The binder covers a mixed surface on an archaeal non-specific serine/threonine protein kinase: a helix and loop rich in basic residues near the N-terminus, a largely hydrophobic patch, and the C-terminal tail. All structures and outcomes described here are computational predictions, untested by experiment.

Target sequence: MKPKILAQGAEAIITQDQDKVIKLRTEKSYRLPELDQKIRRQRTKSESKLLTKAAEIIPVPKILKTNNTNSIEMQHIPGLRLSEHLDTLENKNKIAKTIGTQIAKLHNADIIHGDLTTSNMILSEDHQERIDNNQTTSSTSRASSDIHSASEARSEITEPKAREISPQKLFFIDFGLAFIHKHAEHKAVDLHLIKQALEAKHTIYSEELFAALLKAYTKEANNAEEILKRLEQVEKRGRYKQAY

Starting 67-residue minibinder: MNPEKEKELDELAEEVKKEIIIKFGTSPDEDDEDEYLDERHKKLVEEKPEFANAEIYYLFRQFFKSL

Predicted structure:
């Protein structure tokens, strides 16, 4: 399979080569060359560092290699990009809760994502592993033959869901603006970003989705009360009111 | 982002770097530095509302930290 361009933005070109994604930071001709090289190197190293830290906390693409100057090669995440699919998913409120929990986990580690939009979130049903589980183990052994036995009657009360639902993982991508910071202000701005993304792209459901997200965030985040108070202040200032 | 806006942010960051050195010296406290960056972005937005975006602030901050 030949490489194809997945995205081309102001900063980088993102291409897919089989099961890999390559993010290449391109030159900016309006900068002095030496300065441009320094900036691209620093941003590439920073993104690599933040992706590595985030991988210990939430689902993110694994880094396969980087030249530490302008290129990061990482795992391709197949699945449903939320910007295109969230509104049609029956479990959208559960997904919103997962978003909130994962943001809180990043913030508990003082990781600011800086670009929380639903286009940077991929719901992956994966996997070869799940396909194997659906075929062989979960449905046949629990649902069928032993329903007449006493032990099976007790198992049945946990549900006639002889069908198991394969776990989905929600991947966050694009840590290109991410950084480490302990202050509640930046955490509040991260929440403001995802709120704006929901309002802009998922208008019909935005209020209920953000409410579900925030409820889960509040349960998980170490300093939720201060962060939510700061969010109210961020939303009143108007400094970040330009839509995506 | 268009190249003209990126160049403006680059130029602002270089200007702010000089201002911080004058006000705080060559090794400013991180909290003082961040507060100054926040204030300068607020001033930019007051004059040019098209910069009132959190992504733009973080690009500006990221470029500044690279200097």
């Amino acid at each position: 399979m030949k490489p194809k361009i997945l995205a081309q933005g102001a900063e980088a070109i993102i291409t897919q080569d089989q099961d890999k994604v390559i993010k290449l930071r391109t030159e900016k001709s309006y900068r002095l060359p030496e300065l441009d090289q320094k900036i691209r190197r620093q941003r590439t190293k920073s993104e690599s560092k933040l992706l590595t830290k985030a991988a210990e906390i939430i689902p993110v693409p694994k880094i396969l290699k980087t030249n530490n100057t302008n290129s990061i090669e990482m795992q391709h995440i197949p699945g449903l990009r939320l910007s295109e699919h969230l509104d049609t998913l029956e479990n959208k409120n559960k997904i919103a809760k997962t978003i909130g929990t994962q943001i809180a986990k990043l913030h508990n580690a003082d990781i600011i994502h800086g670009d929380l939009t639903t286009s940077n979130m991929i719901l992956s049903e994966d996997h070869q592993e799940r396909i194997d589980n659906n075929q062989t183990t979960s449905s046949t052994s629990r649902a069928s033959s032993d329903i007449h036995s006493a032990s099976e009657a007790r198992s049945e009360i946990t549900e006639p869901k002889a069908r198991e639902i394969s776990p989905q993982k929600l991947f966050f991508i694009d840590f290109g603006l991410a950084f480490i910071h302990k202050h509640a202000e930046h955490k509040a701005v991260d929440l403001h970003l995802i709120k704006q993304a929901l309002e802009a792209k998922h208008t019909i459901y935005s209020e209920e989705l953000f409410a579900a997200l925030l409820k889960a965030y509040t349960k998980e985040a170490n300093n939720a009360e201060e962060i939510l108070k700061r969010l109210e202040q961020v939303e009143k200032r108007g400094r970040y009111k330009q839509a995506y | 982002m268009n190249p003209e806006k990126e160049k403006e942010l680059d130029e602002l960051a270089e200007e702010v770097k000089k201002e911080i050195i004058i006000k705080f010296g060559t090794s400013p406290d991180e909290d003082d530095e961040d507060e100054y960056l926040d204030e300068r972005h607020k001033k930019l937005v007051e004059e040019k509302p098209e910069f009132a975006n959190a992504e733009i602030y973080y690009l500006f901050r990221q470029f500044f930290k690279s200097l």

The binder's first helix meets target Lys28, Tyr30 and Arg31, while its second reaches target His181, His183 and Arg239. Its third helix lies across target Ile39, Arg43, Leu177, Phe179 and their neighbours. Mutations always refer to the binder. Each design is made from, and compared with, the best sequence so far, called the reference.

## Design 1: Asp31Glu/Tyr58Leu

Asp31Glu/Tyr58Leu reduces predicted binding. In the reference, binder Asp31 hydrogen-bonds to target His183. Binder Tyr58, on the third helix, rests against target Ile112, Gly114, Phe179, Val189 and Leu193 and hydrogen-bonds to His186. Leucine lacks both ring and hydroxyl, but the variant has no reliable placement, and either mutation could be responsible.

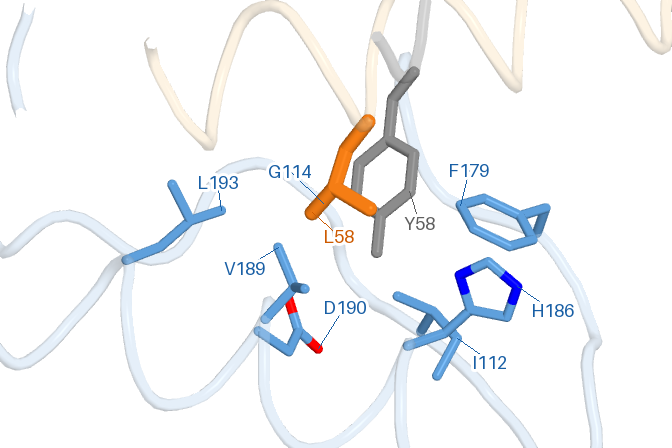
Tyr58Leu near target Phe179, His186 and Val189, with the old side chain gray, the new one orange and target residues blue. These views use one predicted model apiece and draw its polar contacts as dashes; a bond that most other predictions lack is treated as absent in the text.

## Design 2: Glu55Ile/Tyr58Lys

With Glu55Ile/Tyr58Lys, predicted affinity falls sharply. Isoleucine removes a third-helix negative charge close to target Asp115, while lysine brings a positive charge to the hydrophobic site of binder Tyr58. Burying that charge may be costly, although the binding geometry is uncertain and the two effects cannot be separated.

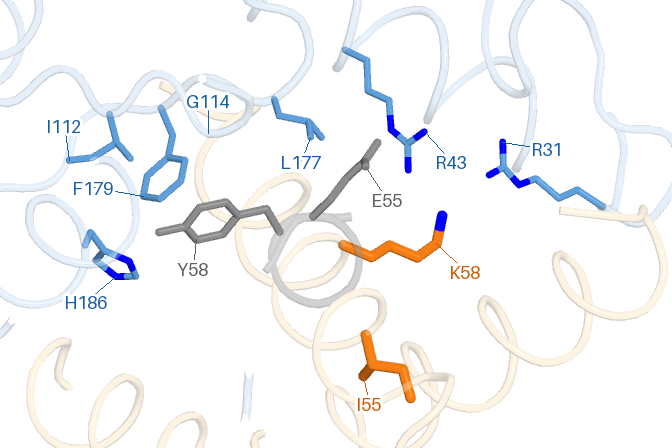
Glu55Ile/Tyr58Lys overlaid on the reference pose, near target Leu177, Phe179 and His186.

## Design 3: His41Ala

His41Ala is inferior by the score. On the second helix, binder His41 hydrogen-bonds to target Arg239 and lies against both Arg239 and Tyr240. Alanine's methyl group can neither form that bond nor fill the space, which probably loosens the hold on the target's tail. No dependable complex emerges.

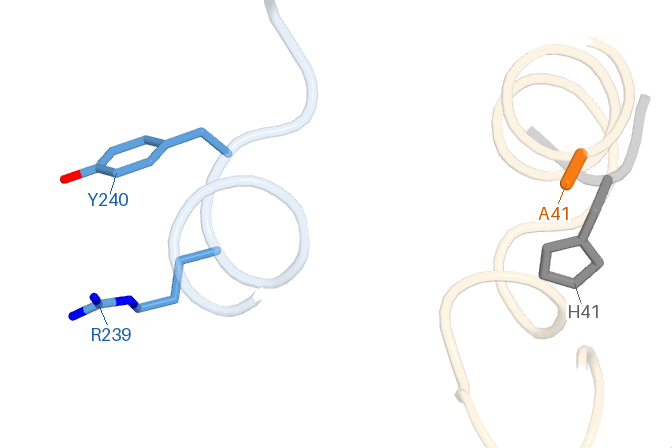
His41Ala beside target Arg239 and Tyr240.

## Design 4: Tyr58Ile

Tyr58Ile makes the design less likely to bind, by the model, and leaves its position on the target unresolved. This single mutation suggests that hydrophobicity alone is insufficient here. Isoleucine offers neither a flat ring to set against target Phe179 nor a hydroxyl for target His186.

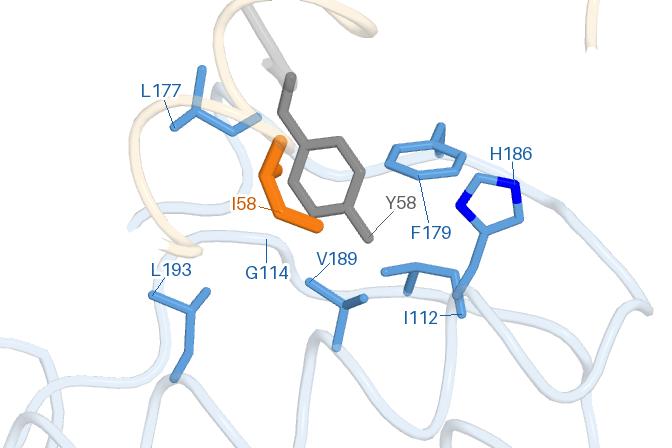
Tyr58Ile among target Phe179, His186, Val189 and Leu193.

## Design 5: Arg61Gly

Arg61Gly is predicted to diminish binding greatly. Binder Arg61 leans on target Phe179, and glycine leaves no side chain to do so. Its flexibility may also destabilize the third helix, though without a trustworthy pose both explanations remain inferences.

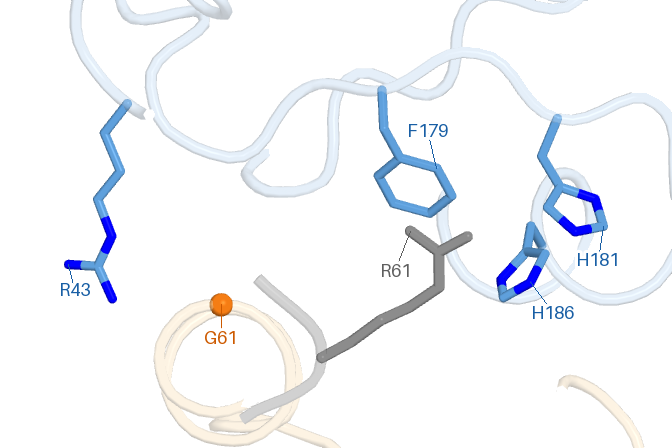
Arg61Gly superimposed on the reference pose, with target Arg43, Phe179, His181 and His186.

## Design 6: Glu14Ile/Lys42Ala

Glu14Ile/Lys42Ala improves predicted binding, and both mutations pass into the reference. On the first helix, binder Glu14 only grazes target Leu35, and isoleucine finds no lasting partner. On the second, binder Lys42 rests on target Arg239, which alanine scarcely reaches. The contacts do not explain the gain. Removing a positive charge beside an arginine might help, but neither mutation is tested alone.

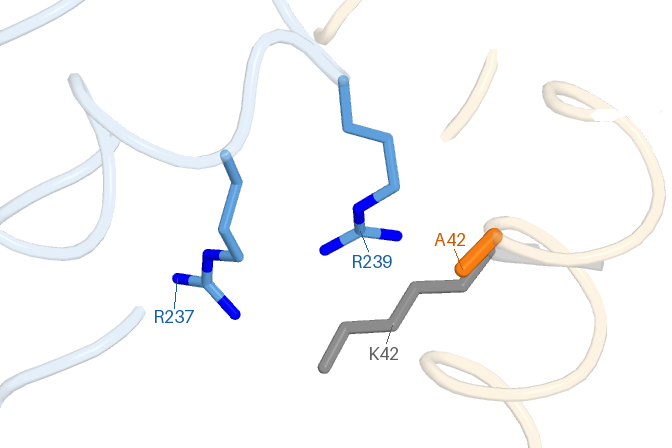
Lys42Ala near target Arg237 and Arg239.

## Design 7: Glu55Arg

Predicted affinity rises markedly with Glu55Arg, which is carried forward. Binder Glu55 makes only glancing contact with target Leu177 and Tyr244. Arginine packs against both, hydrogen-bonds to Tyr244 and forms a salt bridge with target Asp115. The likely benefit is a long side chain that supplies a complementary charge where the starting binder had a repulsive one. Elsewhere, binder Glu30 gains a hydrogen bond to target His181, while binder Glu6 loses contact with target Tyr30.

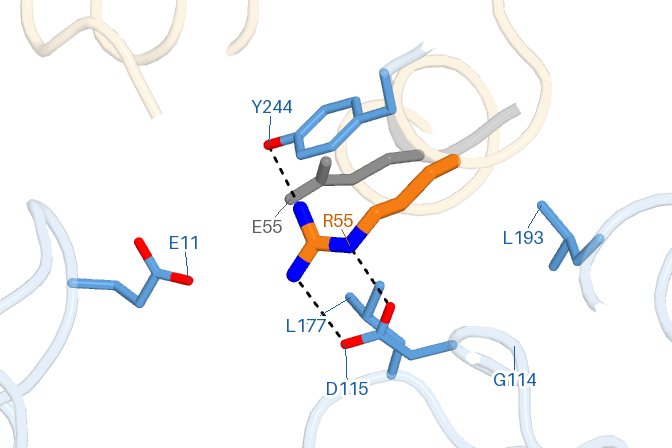
Glu55Arg with target Asp115, Leu177 and Tyr244.

## Design 8: Asp10Lys/Ala52Val

Asp10Lys/Ala52Val is far inferior by the score. Binder Asp10 forms a salt bridge with target Arg31, which lysine would be expected to repel. Binder Ala52 sits in a loop whose backbone hydrogen-bonds to that of target Lys241 and Gln242, a close pairing that branched valine might crowd. The variant cannot be placed reliably, and either change may contribute.

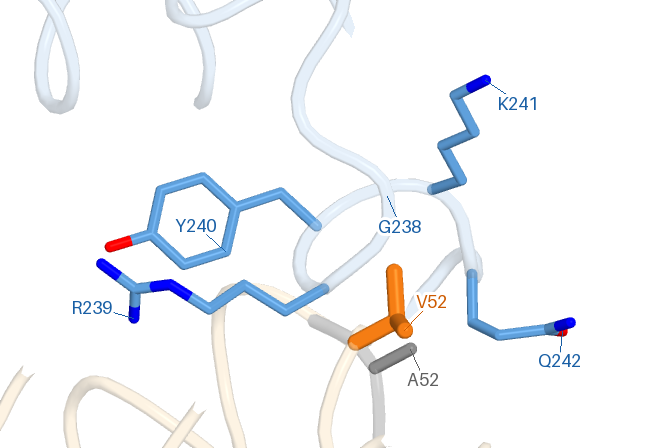
Ala52Val overlaid on the reference pose, beside target Arg239, Lys241 and Gln242.

## Design 9: Lys7Arg/Tyr58Thr

Predicted binding is reduced by Lys7Arg/Tyr58Thr. Arginine at binder position 7 lies against target Tyr30, as lysine does. Threonine at position 58 still touches target Gly114 but loses Phe179, His186, Val189 and Leu193. Binder Gln62 also loses its hydrogen bond to target Arg43. An underfilled hydrophobic site would fit the Tyr58Ile result, though this pair does not isolate the cause.

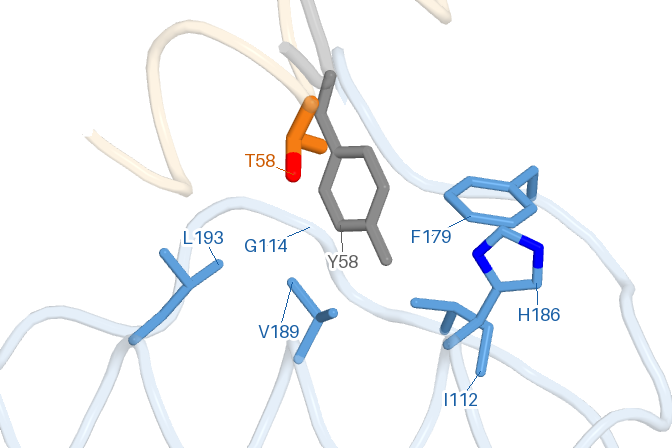
Tyr58Thr with target Gly114, Phe179, His186 and Val189.

## Design 10: Arg55Tyr

Arg55Tyr is predicted to diminish binding. Tyrosine stays against target Asp115 and Leu177, but gives up the salt bridge to Asp115 and the contacts with target Tyr244. A large neutral ring apparently cannot replace a positive charge beside this aspartate.

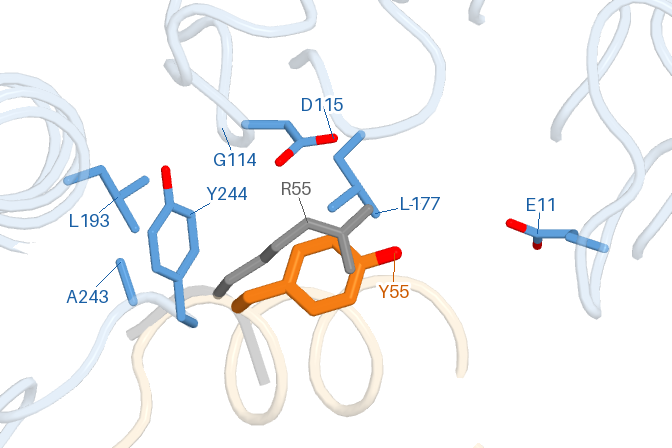
Arg55Tyr near target Asp115, Leu177 and Tyr244.

## Design 11: Arg55Met

With Arg55Met, predicted affinity falls. Methionine is long and flexible enough to touch target Asp115 and Tyr244, yet it loses the salt bridge, the hydrogen bond and the packing against target Leu177. Together with the tyrosine result, this suggests that arginine's charged tip matters beyond its reach.

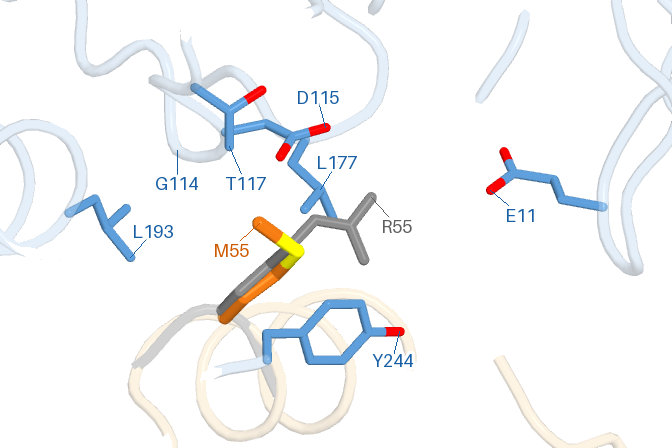
Arg55Met beside target Asp115, Thr117, Leu177 and Tyr244.

## Design 12: Ile56Lys/Phe63Arg

By the model, Ile56Lys/Phe63Arg is less likely to bind. Binder Ile56 touches target Tyr244, whereas lysine keeps no consistent contact. Binder Phe63 lies against target Arg43. Its arginine replacement retains that contact and adds target Ile39, but brings positive charge close to target Arg31 and Arg43. Lost packing and repulsion are both plausible costs.

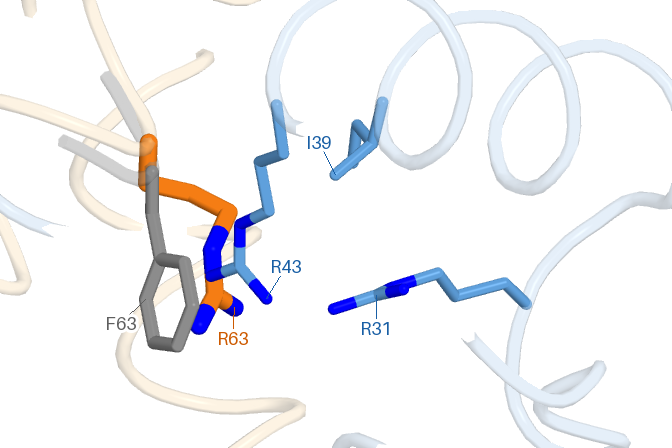
Phe63Arg among target Arg31, Ile39 and Arg43.

## Design 13: Ser66Ile

Ser66Ile is predicted to boost binding and joins the reference. Near the end of the third helix, binder Ser66 touches target Ile39. Isoleucine extends this packing to target Lys38 and Gln42, and a backbone hydrogen bond to Lys38 appears. The larger nonpolar side chain probably covers the aliphatic parts of this target helix more fully.

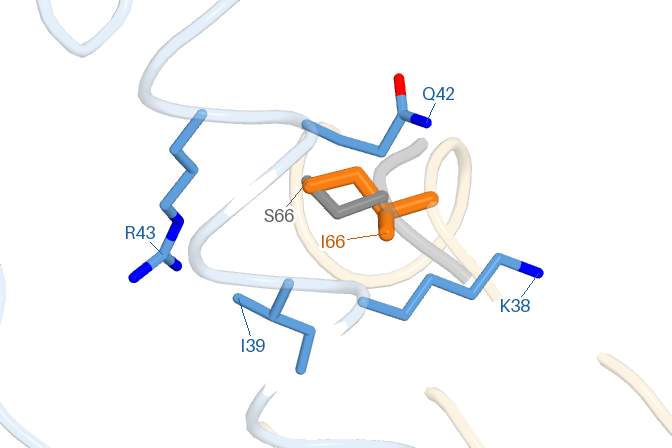
Ser66Ile with target Lys38, Ile39, Gln42 and Arg43.

## Design 14: Tyr58Trp

Tyr58Trp greatly reduces predicted binding. Tryptophan keeps the packing against target Gly114, Phe179, His186 and Val189 but loses the hydrogen bond to His186. Packing also disappears between binder His41 and target Tyr240, and between binder Asn53 and target Tyr244. The bulkier ring may disturb the fit, although these modest changes do not fully explain so large a drop.

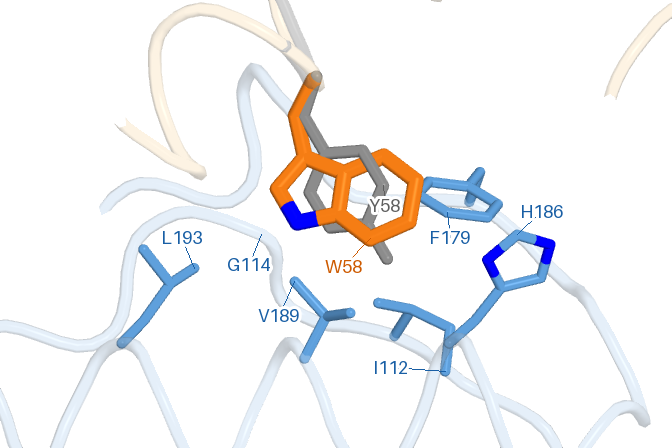
Tyr58Trp among target Gly114, Phe179, His186 and Val189.

## Design 15: Ile66Glu

Ile66Glu leaves predicted binding essentially unchanged, so the reference keeps isoleucine. Glutamate preserves the backbone hydrogen bond to target Lys38 and the contact with Ile39. It exchanges packing against target Lys38 and Gln42 for packing and a salt bridge with Arg43, and these effects appear to balance.

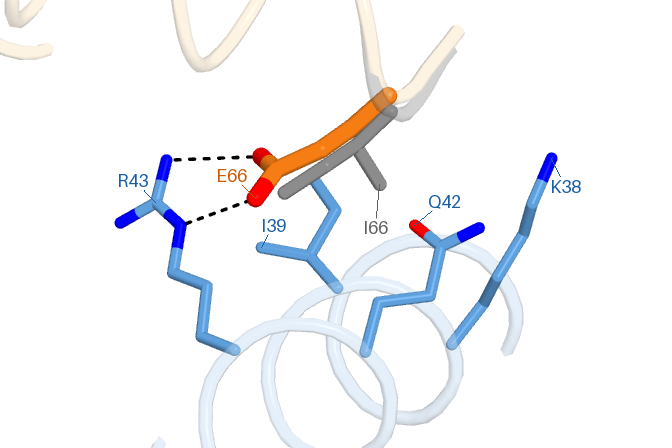
Ile66Glu beside target Lys38, Ile39, Gln42 and Arg43.

## Design 16: Ile14Gln/Pro49Ile

Ile14Gln/Pro49Ile is much less likely to bind, by the model. In the reference, binder Ile14 only brushes target Leu35, and binder Pro49 hardly meets target Gln42. Such marginal contacts do not account for the result, and the variant has no well-defined pose. The loop proline or the helical isoleucine may instead support the binder's own fold.

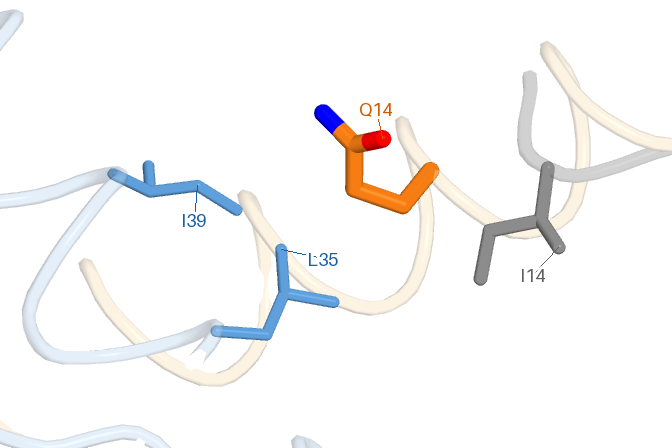
Ile14Gln superimposed on the reference pose, near target Leu35 and Ile39.

## What the predictions favor

The best design overall is Design 13, which carries Glu14Ile/Lys42Ala/Glu55Arg/Ser66Ile. It is far superior to the start by the score, and its interface is predicted with confidence.

Final sequence: MNPEKEKELDELAIEVKKEIIIKFGTSPDEDDEDEYLDERHAKLVEEKPEFANARIYYLFRQFFKIL

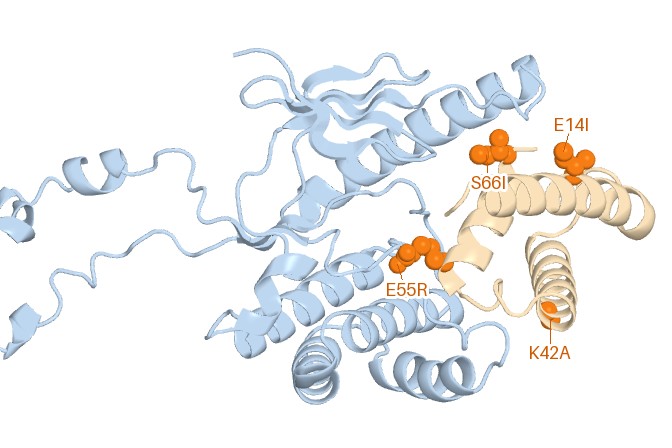
The whole final complex, with the target pale blue, the binder pale orange and side chains that differ from the start as orange spheres.

The predictions favor an interface built around the binder's third helix. Position 58 prefers tyrosine, which fills the hydrophobic site and hydrogen-bonds to target His186. Position 55 prefers arginine opposite target Asp115, and binder Arg61 is best retained against target Phe179. Position 66 is more permissive, accepting isoleucine for packing or glutamate for pairing with target Arg43.

Beyond that helix, the model favors keeping binder His41 against the target's tail. Binder Asp10, Ile14, Ala42, Pro49 and Ala52 also appear worth keeping, though the evidence comes only from paired mutations. The predictions disfavor smaller or bulkier replacements for Tyr58, acidic or neutral residues at position 55, and glycine at position 61. More tentatively, they discourage adding positive charge near target Arg31 and Arg43.